# Mutating a nanobody against a multiphosphoryl transfer protein

The starting design is a nanobody that rests its CDR2 and CDR3 loops on a largely helical face of a multiphosphoryl transfer protein from Lentisphaerota. The target sequence may represent one domain of that protein.

Target: MSKTTSGIFEIINERGFHARPASLFVQQACVFDSKITVRNEATGDHADGKSLMSLLMLAAARGTKLTIVAEGTDAEEALQFLGEMIAKGFDEE

Starting nanobody: EVQLLESGGGLVQAGDSLRLSCAASGRTSSITAMGWFRQAPGKEREFVAAIRWLSGWTYYADSVKGRFTISRDNAKNTVYLQMNSLKPEDTAIYYCAATDSFRSPRPRYPSDFDYWGQGTQVTVSS

Folding the sequences together gives this model.
Amino acid sequence: MSKTTSGIFEIINERGFHARPASLFVQQACVFDSKITVRNEATGDHADGKSLMSLLMLAAARGTKLTIVAEGTDAEEALQFLGEMIAKGFDEE
Amino acid sequence: EVQLLESGGGLVQAGDSLRLSCAASGRTSSITAMGWFRQAPGKEREFVAAIRWLSGWTYYADSVKGRFTISRDNAKNTVYLQMNSLKPEDTAIYYCAATDSFRSPRPRYPSDFDYWGQGTQVTVSS
Repeated sequence: MSKTTSGIFEIINERGFHARPASLFVQQACVFDSKITVRNEATGDHADGKSLMSLLMLAAARGTKLTIVAEGTDAEEALQFLGEMIAKGFDEE
Repeated sequence: EVQLLESGGGLVQAGDSLRLSCAASGRTSSITAMGWFRQAPGKEREFVAAIRWLSGWTYYADSVKGRFTISRDNAKNTVYLQMNSLKPEDTAIYYCAATDSFRSPRPRYPSDFDYWGQGTQVTVSS
């Protein structure tokens, strides 16, 4: 059954949500069937989690809180994985 | 720079249970997932189960679903494989594996894992 779930995550890596983390996010988000939406809580801007350009336009710096919404049959799995990636700072300092 | 050490293997009868452990040491804070593979004589190494380290999300091969359970103890840097209702077909060397990357959200191939243990023998007699 399709589900909608959401979580809030903070950008912790020094250079923020730049091209490398955004590219990785898109690559991994596309593995899941769920629709992924990302909201920059500082600006109110929304992005398609499966669009690199959409994510880059968020301009999310270190310390920015993002709300991720996943909707689909694998929504909880998707949210947990994408949240893990953010929590580990995309393996960046 | 992650080292993995399996334990708990042995010889058991069909229908028995056995619990494998795998202790991780070294740069354990970098681990994102751990799992188990097995290799029977003359066969390719086969995926058994995997667990995401932070979330606890689990994945199983169809051949072991309902009989095997993977779990972890984050404080001890240890992953477990509880094997119930063992069959002679489960006879193999069981290998612990770990990764420190996010390249595979659903890790199930040997190439998804960077670190490997030496293996522990499980033999199930009929």

Numbering runs sequentially along each chain and follows no antibody scheme. All structures and binding changes described here are computed, not measured.

CDR2 lies along an acidic helix of the target, meeting E76, E77, Q80, F81, E84 and K88. CDR3 reaches the same helix, along with target Q28 and V31 on a second helix and F32, D74 and D91 in loops. In CDR1, S29 makes a backbone hydrogen bond to target K88. Each candidate is built on the current lead, initially this design, and compared with it.

## 1. Y59→N

Y59 in CDR2 lies against target E77 and hydrogen-bonds to it. The predicted effect of Y59→N on binding is detrimental. Asparagine keeps no steady contact, probably because it is too short. The binder also loses R52's salt bridge to target E84 and the contacts of S29 and L54 with target K88.

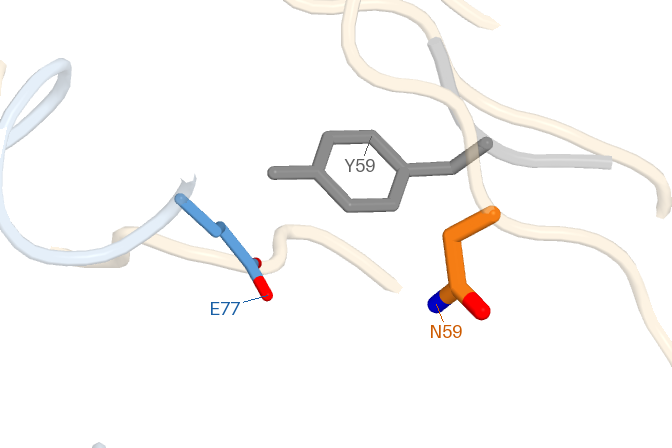
Y59→N beside target E77, with the old side chain in gray, the new one in orange and target residues in blue. Each close-up shows one of several predicted models, with close polar atoms joined by dashes; some don't hold up in repeat predictions, and the text doesn't count them.

## 2. R103→H

R103 in CDR3 only grazes target Q28. In predicted binding, the R103→H variant parallels the current lead, which stays in place. Histidine brushes target L24 and Q28 just as lightly, suggesting that neither side chain contributes much.

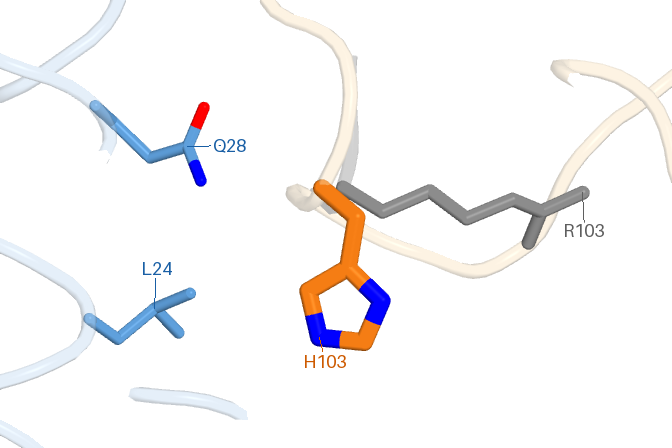
R103→H with target L24 and Q28.

## 3. S55→T

S55 in CDR2 rests on target Q80 and hydrogen-bonds to target E84 through both backbone and side chain. The S55→T variant's computed affinity probably stays level with the current lead's, and the mutation is not kept. Threonine still meets Q80, but the bonds to E84 disappear, as does binder F102's backbone bond to target Q28. Those bonds appear to be dispensable.

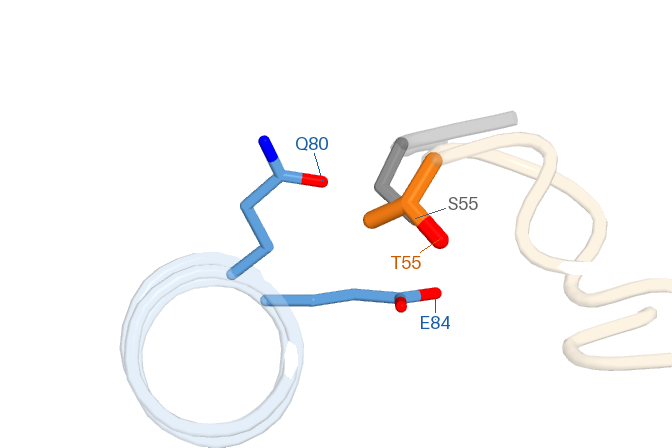
S55→T with target Q80 and E84.

## 4. F102→K

F102 in CDR3 nestles among target F81, E84, M85, K88 and D91, while its backbone bonds to target Q28. The modelled effect of F102→K on binding is severely detrimental. The nanobody can no longer be placed reliably on the target. Despite the nearby acids, this site is probably a greasy one, where lysine would bury a charge against F81 and M85 and close to K88.

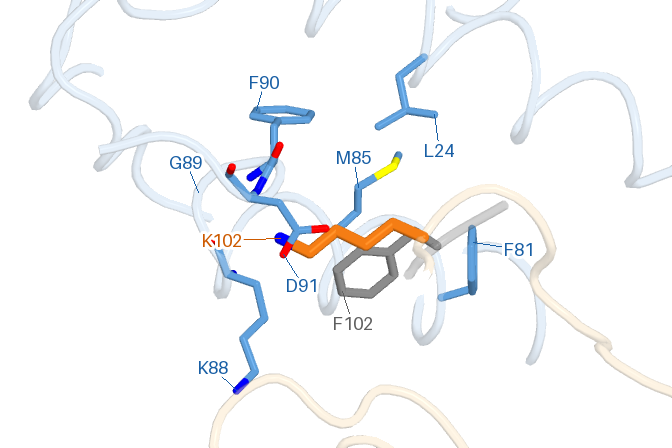
F102→K laid onto the earlier design's pose, with target residues including F81, M85, K88 and D91.

## 5. P105→R

P105 in CDR3 sits against target Q28, V31, F32 and F81. The P105→R variant is predicted to underperform the current lead by a wide margin. No dependable binding arrangement emerges. A long, charged side chain is presumably too much for this compact, mostly nonpolar spot.

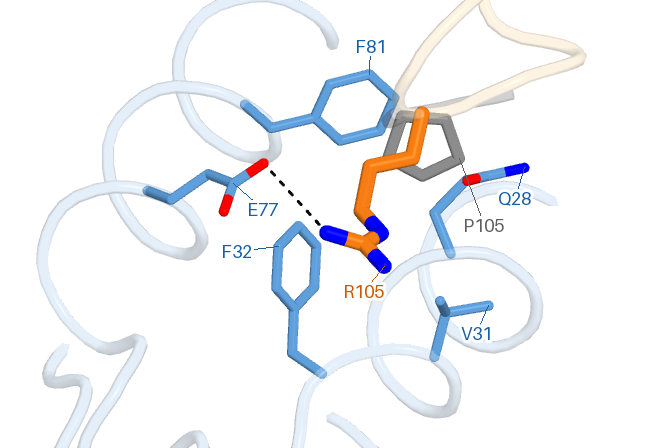
P105→R with target Q28, V31, F32, E77 and F81.

## 6. D100→G

D100 in CDR3 makes only glancing contact with target D91. With D100→G, predicted affinity probably stays about where it is, and the current lead is unchanged. Glycine is equally peripheral. Removing an acid near another acid might seem helpful, but these two are apparently too loosely associated for it to matter.

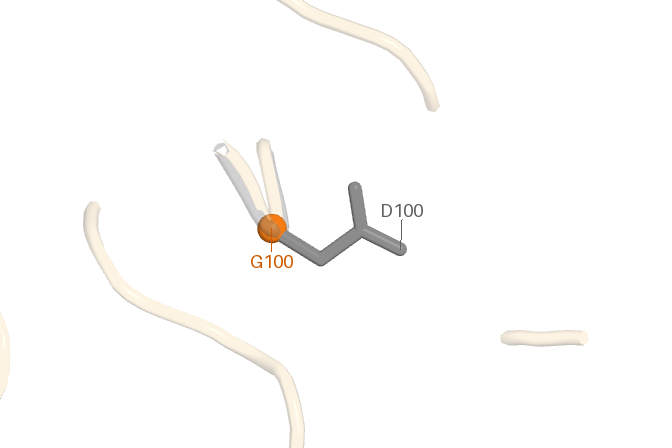
D100→G, with no target residue close enough to be drawn.

## 7. F102→M

This mutation replaces the CDR3 ring that lies among target F81, E84, M85, K88 and D91. The computed effect of F102→M on binding is favorable, and this candidate becomes the current lead.

Methionine keeps those neighbors except D91, and retains the backbone bond to target Q28. Binder W57 gains a hydrogen bond to target Q80, while binder S29 and L54 let go of target K88. Methionine has lysine's flexibility without its charge, so it may mold to this nonpolar site better than a rigid ring does.

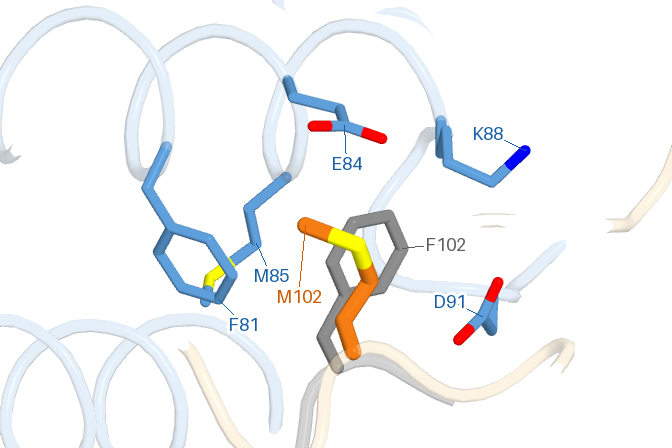
F102→M with target F81, E84, M85, K88 and D91.

## 8. S104→R

S104 in CDR3 just skims target Q28 and F81. In modelled binding, the S104→R variant underperforms the current lead. Arginine skims the same residues and adds nothing, so the contacts do not explain the decline. The larger side chain may disturb the loop itself.

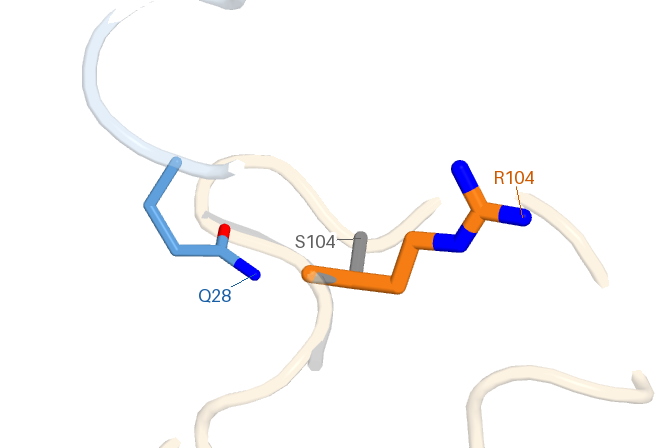
S104→R with target Q28.

## 9. R52→E

R52 in CDR2 leans on target F81 and forms a salt bridge with target E84. The R52→E variant's predicted affinity probably sinks far below the current lead's, and its position on the target becomes uncertain. The likely cause is the charge reversal, which sets a carboxylate against an already acidic helix.

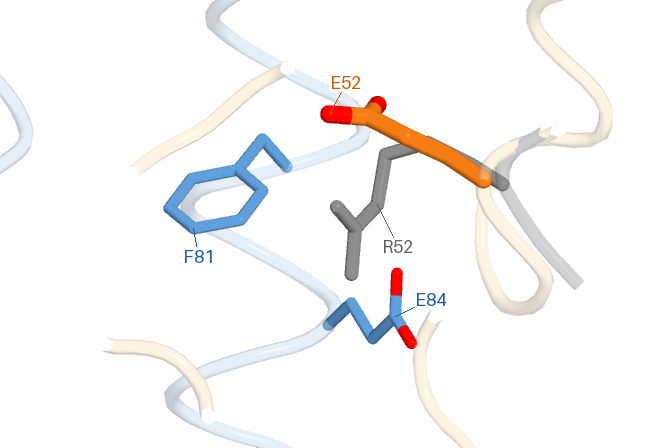
R52→E laid onto the earlier design's pose, with target F81 and E84.

## 10. S104→G

Here the CDR3 serine at the edge of target Q28 and F81 loses its side chain altogether. The predicted effect of S104→G on binding is strongly detrimental. The complex no longer settles into a convincing geometry, which such faint contacts cannot account for. Since both a larger and a smaller residue fare worse, serine may help shape CDR3, with glycine leaving the loop too flexible.

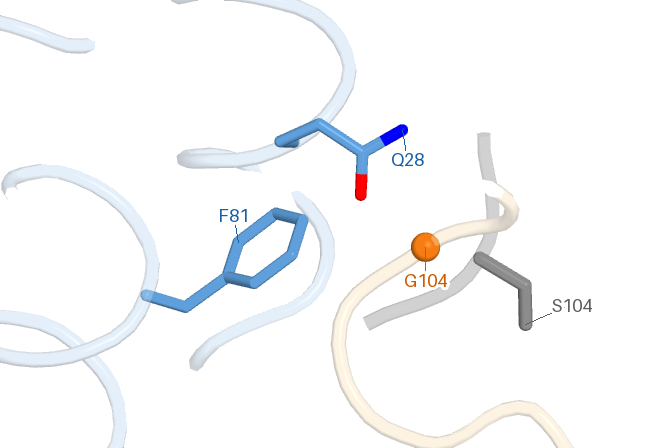
S104→G with target Q28 and F81.

## 11. T32→Q

In the current lead, binder T32 in CDR1 presses against target K88. The T32→Q variant is computed to bind far less well than the current lead. Glutamine hardly reaches K88, despite being longer. Threonine's compact, branched shape may suit this spot, although the weakened contact hardly explains so large a drop.

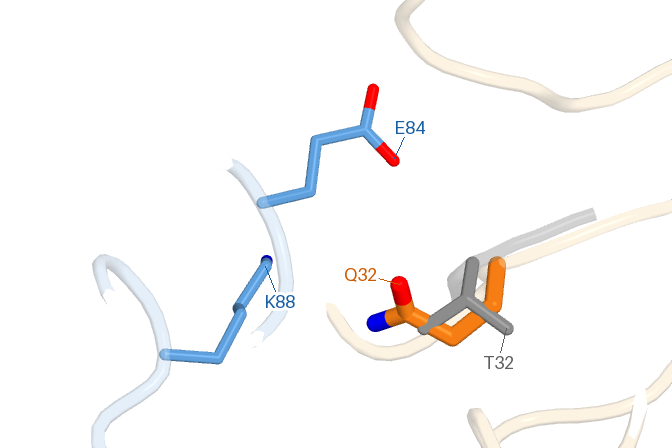
Binder T32→Q with target E84 and K88.

## 12. W57→F

W57 in CDR2 covers target E76 and E77 and hydrogen-bonds to target Q80. The W57→F variant's predicted affinity probably rises above the current lead's, so it takes over, carrying M102 with it. Phenylalanine cannot make the hydrogen bond, but lies against E76, E77 and Q80 together. The smaller ring seems to fit the helix surface better, resting on the nonpolar stems of these polar side chains.

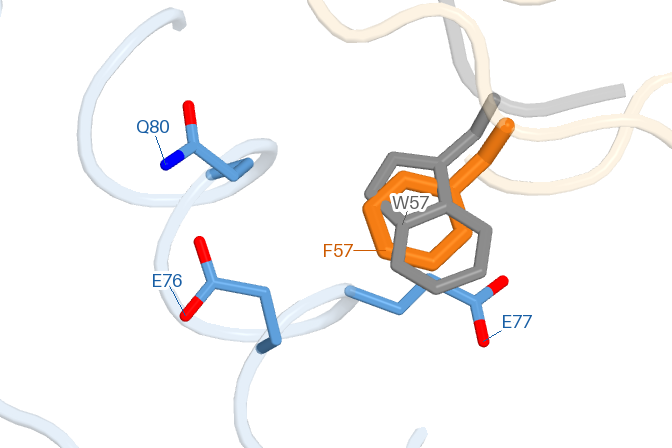
W57→F with target E76, E77 and Q80.

## 13. R106→K

R106 in CDR3 lies on target F32 and forms salt bridges with target D74 and E77. The modelled effect of R106→K on binding is detrimental. Lysine meets target V31 and F32 and keeps the bridge to E77, but misses D74. Binder R52 also loses its bridge to target E84. Charge alone seems insufficient: arginine's broad guanidinium group can span neighboring acids more readily than lysine's single amine.

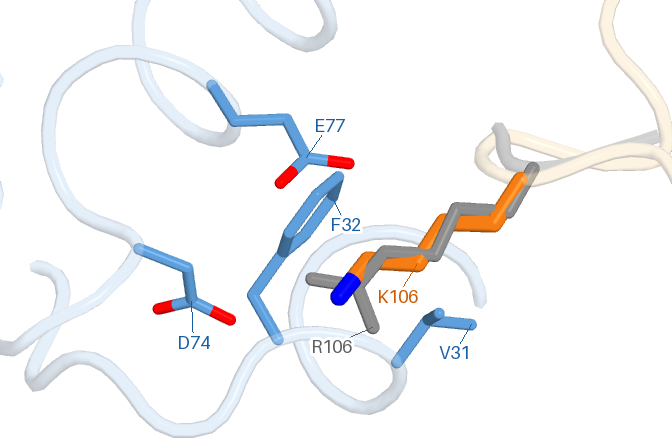
R106→K with target V31, F32, D74 and E77.

## 14. P105→A

The CDR3 proline is still seated against target Q28, V31, F32 and F81. In predicted binding, the P105→A variant outperforms the current lead and replaces it, retaining F57 and M102.

Alanine stays against F32 and F81, and its backbone now hydrogen-bonds to Q28. Binder S101 gains a hydrogen bond to target D91, and binder M102 trades its backbone bond to Q28 for one to D91, which it also lies against. The salt bridge from binder R52 to target E84 is lost.

Unlike arginine, alanine is small enough for this spot. Unlike proline, it has a backbone NH and more freedom of movement, which plausibly lets CDR3 reseat itself.

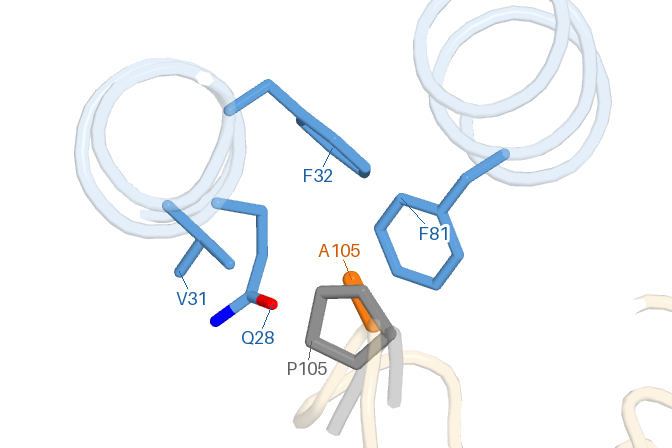
P105→A with target Q28, V31, F32 and F81.

## 15. R106→N

R106 now rests on target V31 and F32 while bridging target D74 and E77. The R106→N variant's computed affinity probably falls far below the current lead's. Asparagine holds no lasting contact, and binder M102 stops leaning on target D91. Lysine preserves some of arginine's reach and its charge, whereas asparagine offers neither, which would explain the steeper loss.

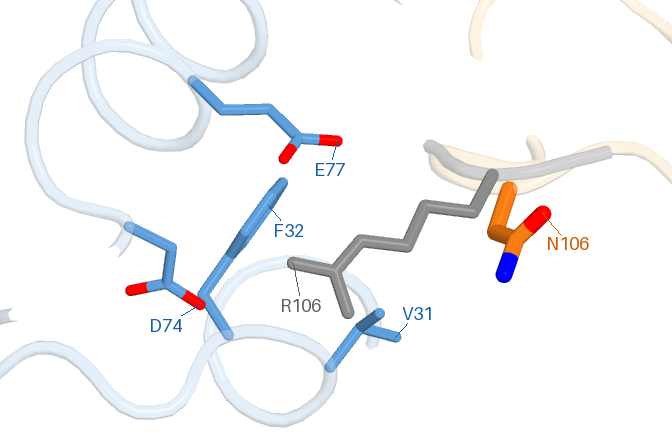
R106→N with target V31, F32, D74 and E77.

## 16. F57→V

F57 in CDR2 spreads across target E76, E77 and Q80. The predicted effect of F57→V on binding is sharply detrimental. Valine reaches only E77. Trimming tryptophan to phenylalanine leaves a broad, flat face on the helix, but trimming further apparently removes too much surface.

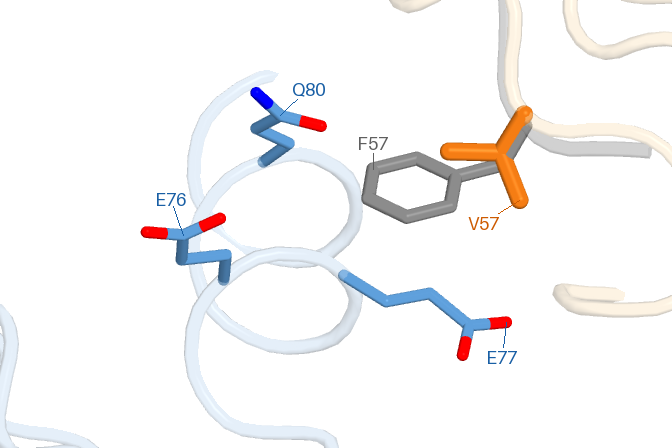
F57→V with target E76, E77 and Q80.

## 17. Y59→K

Y59 in CDR2 still lies against target E77 and hydrogen-bonds to it. The Y59→K variant is modelled as underperforming the current lead. Lysine makes no stable contact, despite the opposite charge on E77. Binder R106 gains a hydrogen bond to the backbone of target V31, while binder S101 loses its bond to target D91. Taken with the asparagine result, this suggests that tyrosine's rigid ring both supplies contact and holds the hydroxyl in place.

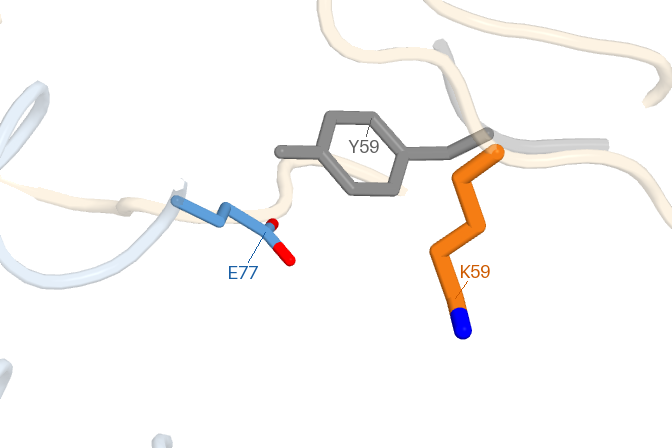
Y59→K with target E77.

## 18. M102→F

M102 in CDR3 contacts target F81, E84, M85, K88 and D91, with a backbone bond to D91, and this mutation restores the original residue. The M102→F variant's predicted affinity probably drops below the current lead's. Phenylalanine keeps the same neighbors but loses the backbone bond. Binder S101 also releases target D91, and binder T32 leaves target K88. Methionine is thus preferred in both backgrounds, perhaps because it adapts more easily to the site.

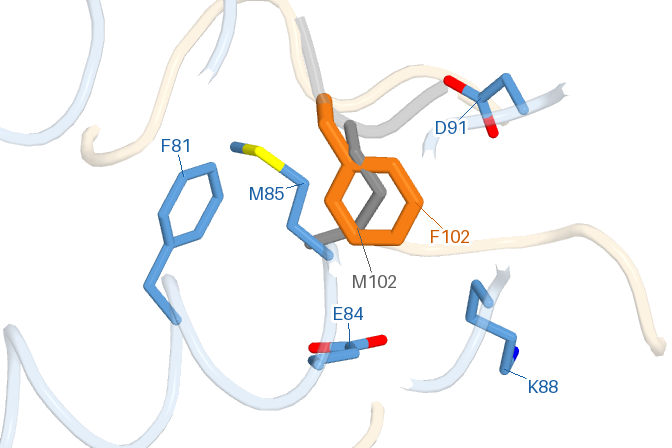
M102→F with target F81, E84, M85, K88 and D91.

## 19. T32→E

Binder T32 in CDR1 remains tucked against target K88. The computed effect of T32→E on binding is detrimental, so the current lead stands.

Glutamate stays on K88 and forms a salt bridge with it, but also brings its charge close to target E84. Binder M102 loses its contact with K88, and both M102 and binder S101 lose their hydrogen bonds to target D91. The bridge may be why the penalty is milder than with glutamine, but neither longer side chain seems to fit as threonine does.

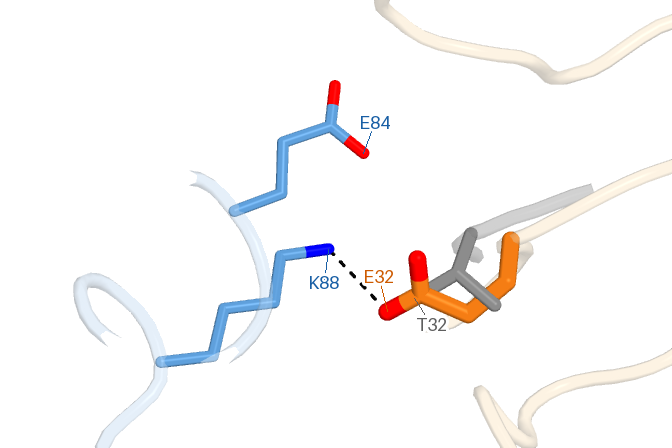
Binder T32→E with target E84 and K88.

## The final design

The best design overall is candidate 14, carrying W57→F/F102→M/P105→A. It is predicted to bind far better than the starting nanobody, and its interface is modelled with confidence.

Final nanobody: EVQLLESGGGLVQAGDSLRLSCAASGRTSSITAMGWFRQAPGKEREFVAAIRWLSGFTYYADSVKGRFTISRDNAKNTVYLQMNSLKPEDTAIYYCAATDSMRSARPRYPSDFDYWGQGTQVTVSS

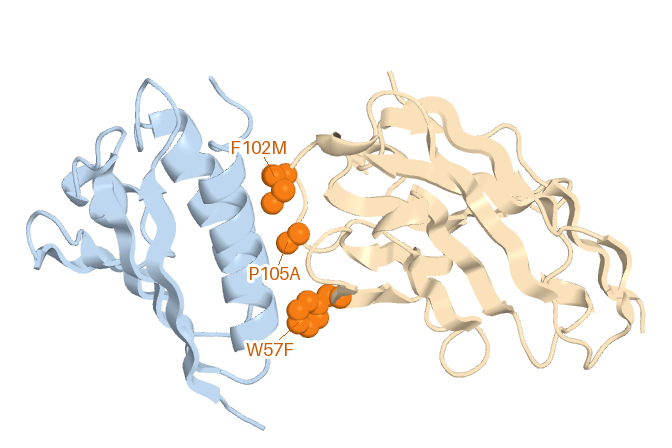
The whole final complex, with the target in pale blue, the binder in pale orange and the side chains that differ from the start as orange spheres.

## What this target wants from a binder

In CDR3, the predictions favor a flexible, uncharged, nonpolar side chain at 102, with methionine lying against target F81 and M85. They favor a small residue at 105, where alanine meets target F32 and F81 and its backbone bonds to target Q28. At 106 they favor arginine, which spans target D74 and E77. Binder S101 and the M102 backbone secure the loop to target D91, and serine is best kept at 104 even though it makes little contact.

Along the acidic helix, the predictions favor aromatic faces from CDR2: phenylalanine at 57 over target E76, E77 and Q80, and tyrosine at 59 bonded to E77. Arginine is preferred to glutamate at 52, although it rests on target F81 without a salt bridge in the final design. In CDR1, compact threonine at 32 suits target K88. The substitutions tried at binder positions 55, 100 and 103 make little predicted difference.

The predictions argue against positive charge at 102, a long charged residue at 105, an acid at 52, glycine or arginine at 104, longer side chains at binder position 32, and losing the ring at 57 or 59. Nor do they reward a charge simply because its opposite lies nearby: on this surface, shape appears to matter at least as much.